# Reshaping a nanobody against ASC-1

The target is the ASC-1 transcription coactivator: MTIHEIKLDRKWFDRVANGTKRVEIRRADRDYQIGDQLVMREYEITILADRYTEREVTVDVTHVLYNVPGLSADYVALSISNPRVDEPGESATTEGDSQ

The starting nanobody, numbered sequentially like the target, is: EVQLVESGGGVVQPGGSLRLSCAASGFTSFSGGMYWYRQAAGIERELIASISYSGNALYVDSVKGRFTISRDNSENTMYLQMNSLRAEDTGLYYCAKMRGGIVPPGPGDSVGGKVWGQGTLVTVSS

Here is the predicted structure of the unmutated complex.
Amino acid sequence: MTIHEIKLDRKWFDRVANGTKRVEIRRADRDYQIGDQLVMREYEITILADRYTEREVTVDVTHVLYNVPGLSADYVALSISNPRVDEPGESATTEGDSQ
Amino acid sequence: EVQLVESGGGVVQPGGSLRLSCAASGFTSFSGGMYWYRQAAGIERELIASISYSGNALYVDSVKGRFTISRDNSENTMYLQMNSLRAEDTGLYYCAKMRGGIVPPGPGDSVGGKVWGQGTLVTVSS
């Protein structure tokens, strides 16, 4: 059982965080197993650069699906549960009492 | 400039304890996760523990129950308490933190934008 640190596109972050998105389609570039944890860091992703937003959500991997019709052999579908969100505290760039 | 400085490494007998520290400076925000990695000779760095800004700690199985990660957000410092040390724990221990802002894209699903310390050596003599 291990920890996988991966990017999460900002457009999906809230749905993972609130539990409505329960599947992650990911490259089979590492050995995902049941019981592993995903630490997903929110990024704004572009062709030229990524921008880390300092939000993260951690989930448990409850199932790993691969080698099935309709899923490319280079990819796995990960069932995820138990989202735990961590948001930044005050931004260092925020001035004054407004937050 | 952003900087991470590890301390607390040393030589210890099996069954012994060490406490590592990682002081962070120069970051515009101390938010976000911090990590301990270790690197044994001839092996890539491996993530062994992480801690979120709010203190949610995660461990790989090989250290769970023996190592405790913690952070003091008021002092921008992270710690790793290592108990019941074994010969296989020998290696360089690195702290890492994500920097905010724009970074070059990482390949595939890999995160980018980590800042690394220079490492502190832990030797567990058998």

All structures and judgments about binding here come from prediction, and none has been measured.

## CDR3 and CDR1

What does V111R do in the binder's CDR3? By the model, it makes binding far less likely. V111 nestles among the target's E5, I6, K7, R41 and Y43, whereas the candidate cannot be placed reliably. Arginine is probably too long and too positive for this spot. Like every candidate that fails to improve on the best design so far, it is set aside.

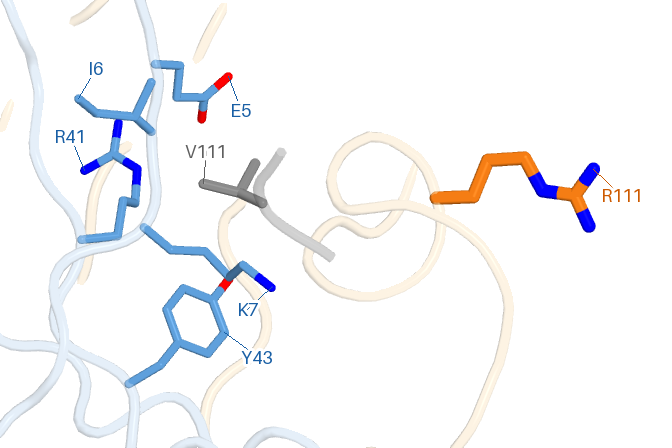
V111R overlaid on the earlier pose, with the old side chain gray, the new one orange, and target E5, I6, K7, R41 and Y43 blue. Dashes in these pictures mark polar contacts in a single prediction; only those that persist from model to model count as bonds in the text.

How about I102F+S110P in the same loop? The model rates this candidate less likely to bind. I102 rests against target R51, while S110 only grazes target K7 and R30. With no dependable new pose, the contacts cannot tell us whether the ring or the proline is responsible.

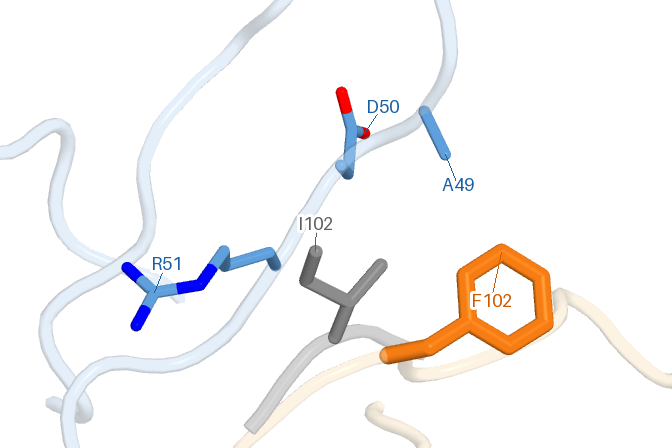
I102F beside target A49, D50 and R51.

And I102L alone? The predicted chance of binding stays about the same. Leucine leans on target R51 as isoleucine does, suggesting that either aliphatic shape serves. I102 stays.

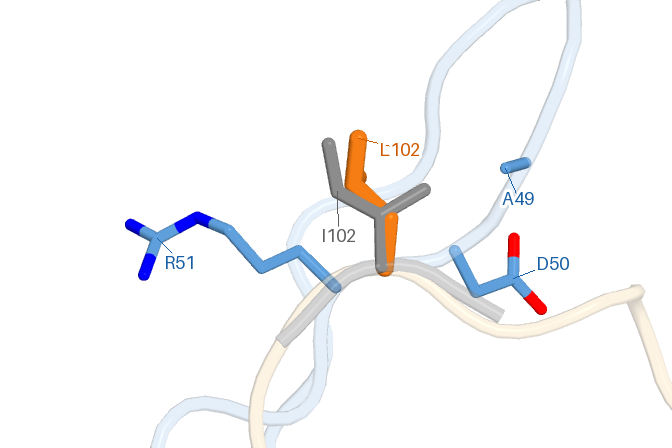
I102L beside target A49, D50 and R51.

What follows from S29D+G100D, in CDR1 and CDR3? Binding becomes far less likely in the model. S29 hydrogen-bonds to target E54, and G100 brushes target Y52 and E54. The new pose is uncertain, but both aspartates could be repelled by that glutamate.

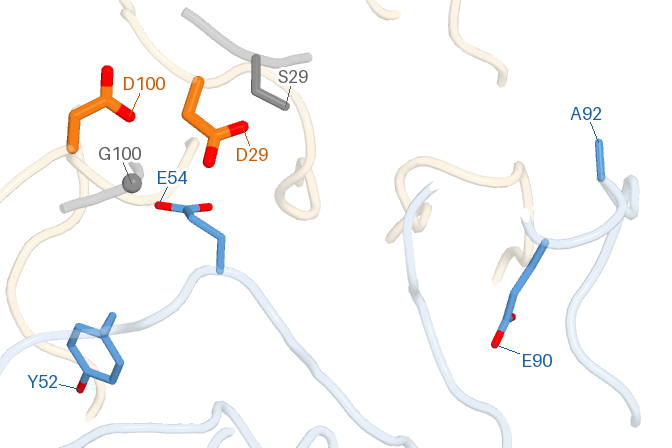
S29D+G100D with target Y52, E54, E90 and A92.

## CDR2 and CDR3

Where does S52G+M98N, in CDR2 and CDR3, take us? This candidate is more likely to bind, by the model, and becomes the best design so far. M98 lies against target R41 and Y52; asparagine keeps the R41 contact and adds a hydrogen bond to target E5. Glycine gives up S52's hydrogen bond to target D86.

The pose also shifts: binder N56 replaces S54's side chain in bonding to D86, while binder S29 and Y35 lose bonds to target E54 and R41. An amide may suit the charged surface facing position 98, but neither substitution can claim the gain alone.

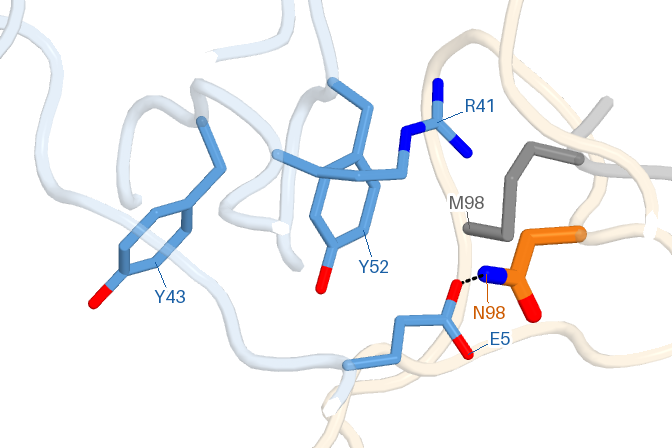
M98N among target E5, R41, Y43 and Y52.

What if we add S54F+G106Y, in CDR2 and CDR3? The model makes binding far less likely. S54's backbone bonds to target D86, and G106 skims target K7. No trustworthy pose emerges, so crowding by the rings is only a guess.

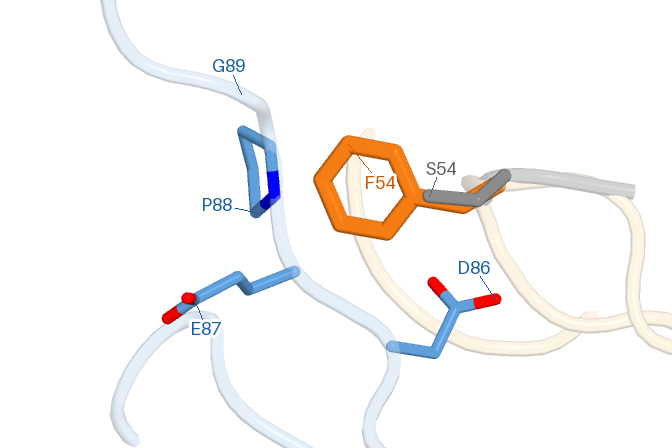
S54F overlaid on the earlier pose near target D86, E87, P88 and G89.

How does N56K+V111H fare in those loops? It is predicted to be far less likely to bind. Lysine trades N56's hydrogen bond to target D86 for contact with the like-charged target R84. Histidine loses valine's close fit against target E5 and I6, merely brushing E5 and R41. Either loss could matter.

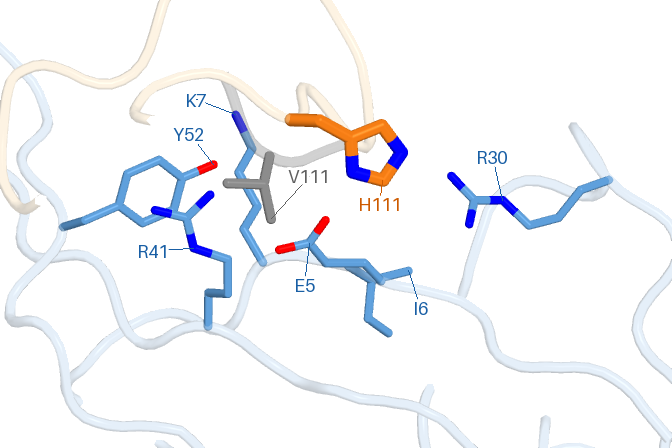
V111H with target E5, I6, K7 and R41.

What happens with D109W in CDR3? Binding is less likely, the model says. Tryptophan preserves contact with target I6 and R26 and removes a negative charge near target D29, but forfeits the salt bridge to R26. Binder N56 also loses its bond to target D86. The salt bridge seems worth the nearby repulsion.

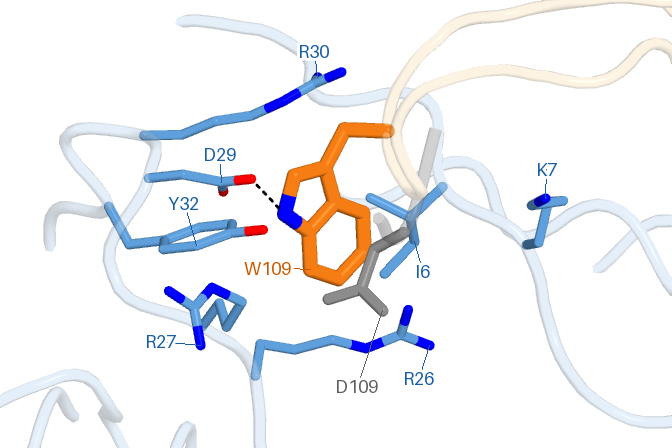
D109W near target I6, R26 and D29.

What about R99L+D109E, both in CDR3? The model finds this less likely to bind. Where R99 hardly reaches target R41, L99 makes a backbone hydrogen bond, and binder S54 regains a bond to target D86. Glutamate, however, leaves target I6 and R26 and lies against the acidic D29. Length may matter alongside charge, though the paired substitution clouds this.

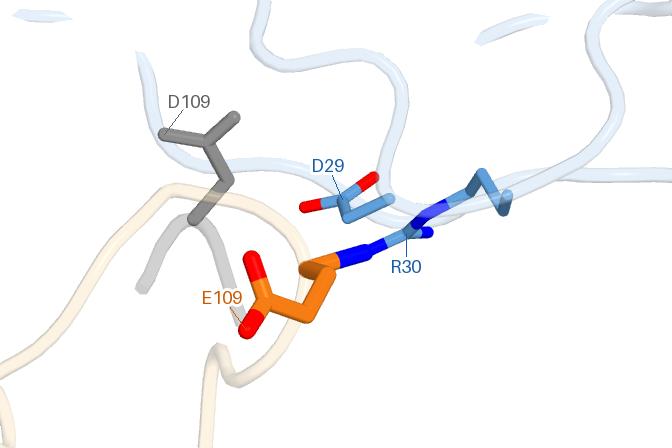
D109E near target D29 and R30, with the old binder overlaid on the new pose.

What comes of L58Y+D109H, in CDR2 and CDR3? The candidate is far less likely to bind, by the model. L58 sits against target I3, Q37 and T58, and D109 pairs with target R26. The new arrangement is unresolved; added bulk and a lost salt bridge are both plausible causes.

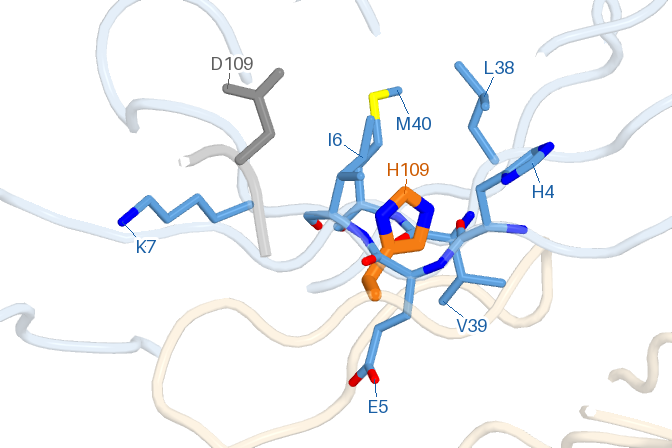
D109H overlaid on the earlier pose, with target residues including E5, I6 and K7.

How does CDR2 take Y53I+L58W? In the prediction, binding is far less likely. Y53 touches target P88 and bonds through its backbone to target D86, but the candidate finds no reliable placement. Both aromatic replacements of L58 accompany large setbacks, hinting at limited room by target I3, although neither is tested alone.

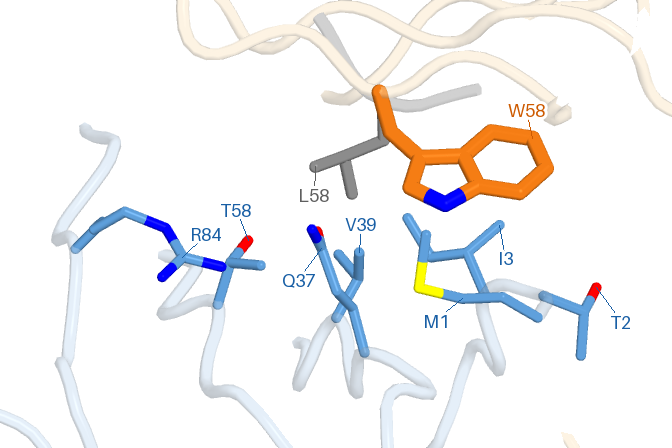
L58W with target I3, Q37, V39 and T58.

What does N98D+G101L do in CDR3? It leaves the design far less likely to bind, by the model. N98 bonds to target E5, and G101 pairs backbone to backbone with target Y52. Lacking a credible pose, we can only suspect that aspartate repels E5 or that leucine disturbs the pairing.

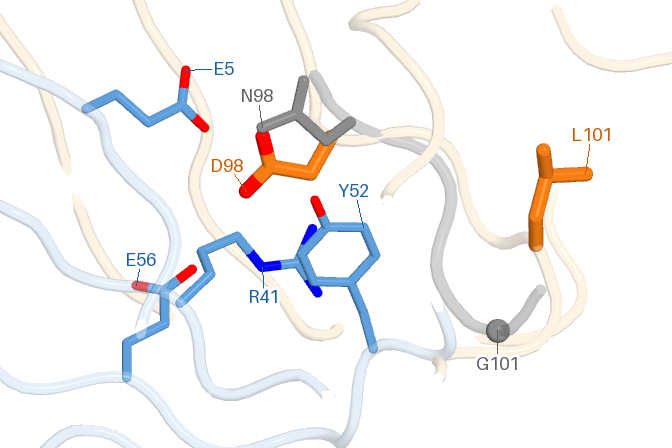
N98D+G101L overlaid on the earlier pose near target E5, R41, Y52 and E56.

## The target's strands around E5 and E56

What happens with G33R in CDR1? The model judges it more likely to bind, and it is carried forward. Glycine offers only a backbone hydrogen bond to target E56. Arginine lies along target V39 and E56 and forms salt bridges with E56 and D86, so its reach and charge probably suit this acidic patch. As the pose shifts, binder G55 and G108 gain backbone bonds to target D86 and K7.

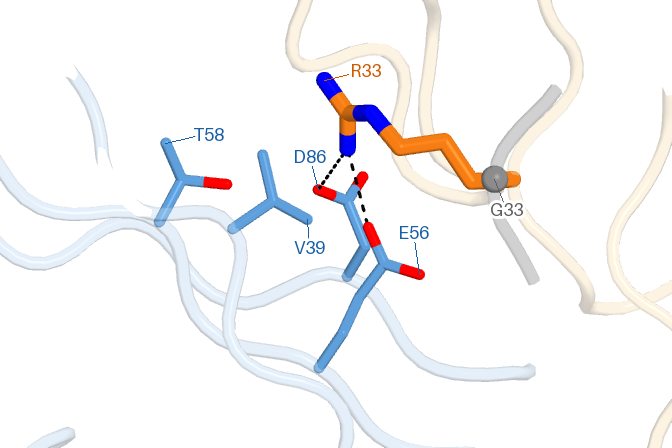
G33R among target V39, E56, T58 and D86.

And G106P in CDR3? This candidate is modelled as less likely to bind. Glycine just grazes target K7 and D50, while proline gains a backbone bond to K7. Yet binder P105 leaves target L48 and A49, and binder N98 loses its bond to target E5. Stiffening the loop may cost more than the new bond returns.

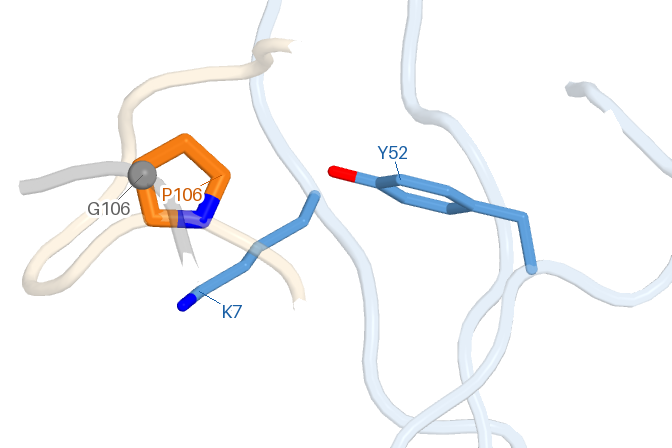
G106P beside target K7 and Y52.

Where does Y35F+N98W, in CDR1 and CDR3, lead? Binding is more likely, by the model, and both substitutions are kept. Phenylalanine stays against target E5 but lacks tyrosine's hydrogen bond to it. Tryptophan retains asparagine's bond to E5 and spreads across target E5, V39, R41 and E56.

Binder Y37, D109 and G112 gain bonds to target E5, R27 and Y52, while binder R33 loses its bridge to target D86. The broad ring plausibly helps, but its effect is not isolated.

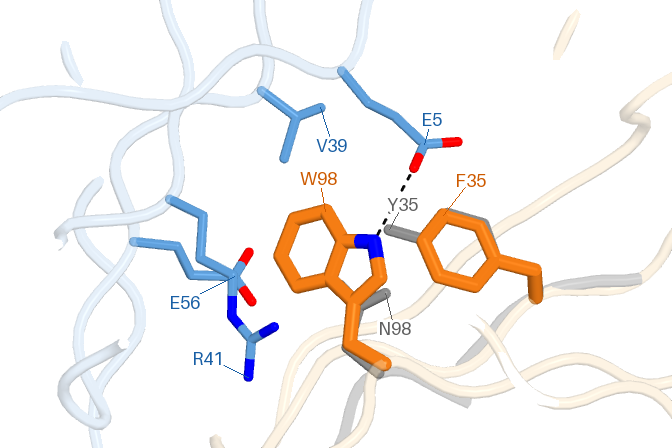
Y35F+N98W against target E5, V39, R41 and E56.

## Around the target's D86 and Y52

How does G52Y+Y59M fare in CDR2? The model considers it far less likely to bind. Unlike glycine, Y52 presses on target E56, D86 and E87 and bonds to the backbone of E54. Meanwhile binder S54 and G55 lose their backbone bonds to D86, and binder Y53 leaves target P88. Position 59 has little contact either way, so the new ring may be prying CDR2 loose.

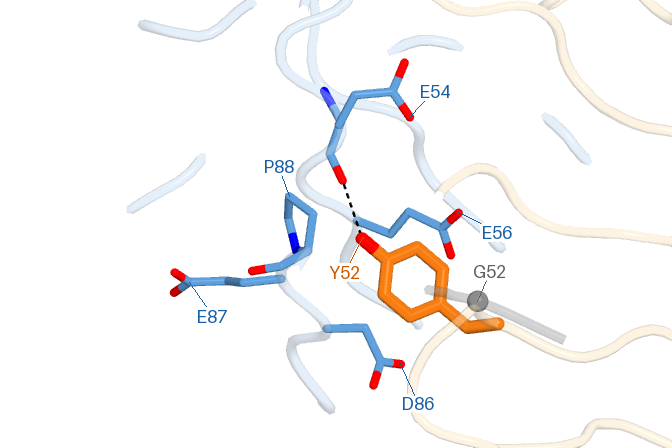
G52Y among target E54, E56, D86, E87 and P88.

What about N56R+W98S, in CDR2 and CDR3? By the model, binding is far less likely. Arginine abandons N56's bonds to target V85 and D86 and rests on target R84. Serine still bonds to target E5 but loses tryptophan's broad contact, suggesting that the bond alone may not suffice.

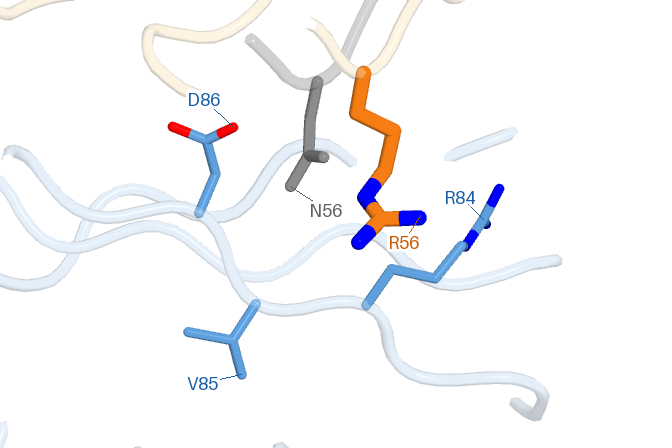
N56R beside target R84, V85 and D86.

What does V103H+V111Y do in CDR3? The candidate comes out far less likely to bind in the model. Histidine stays on target Y52 but loses V103's backbone pairing with target D50. Tyrosine also keeps only Y52, leaving target E5, I6, K7 and R41, and binder G101 loses its backbone pairing. The larger side chains probably displace the loop.

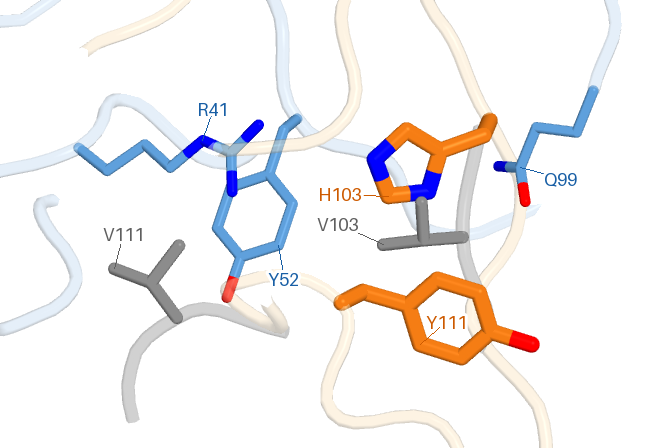
V103H+V111Y with target R41, Y52 and Q99, the old binder overlaid on the new pose.

## The whole interface

The best design overall carries G33R+Y35F+S52G+M98W. It has a confidently predicted interface and is far more likely to bind than the start, by the model.

Its sequence is: EVQLVESGGGVVQPGGSLRLSCAASGFTSFSGRMFWYRQAAGIERELIASIGYSGNALYVDSVKGRFTISRDNSENTMYLQMNSLRAEDTGLYYCAKWRGGIVPPGPGDSVGGKVWGQGTLVTVSS

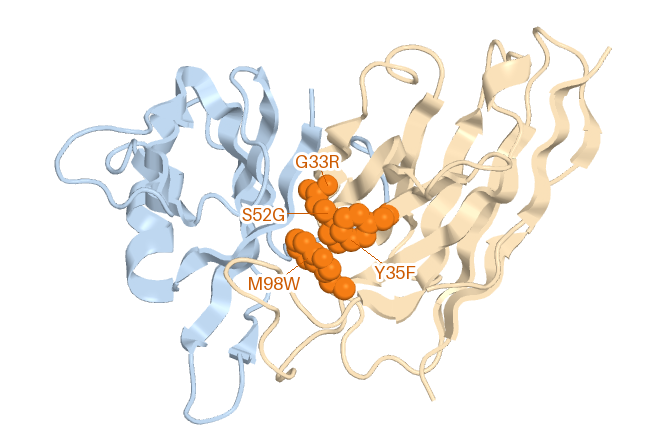
The final complex, with the target pale blue, the binder pale orange and the substituted side chains as orange spheres.

So what does this target want? The predictions favor arginine at binder position 33, facing target E56, and tryptophan at 98 together with phenylalanine at 35, over target E5. They favor a CDR2 with glycine at 52 and asparagine at 56, whose backbone can gather around target D86. In CDR3, they favor valine at 111, aspartate at 109 for target R26, isoleucine or leucine at 102, and backbone pairing from G101 and V103 to target Y52 and D50.

They disfavor large residues at binder position 111, tryptophan at 109 and proline at 106. Less certainly, because the evidence comes from paired substitutions, they also warn against rings at 52, 54 and 58, positive charge at 56, and new acids facing target E5 or E54.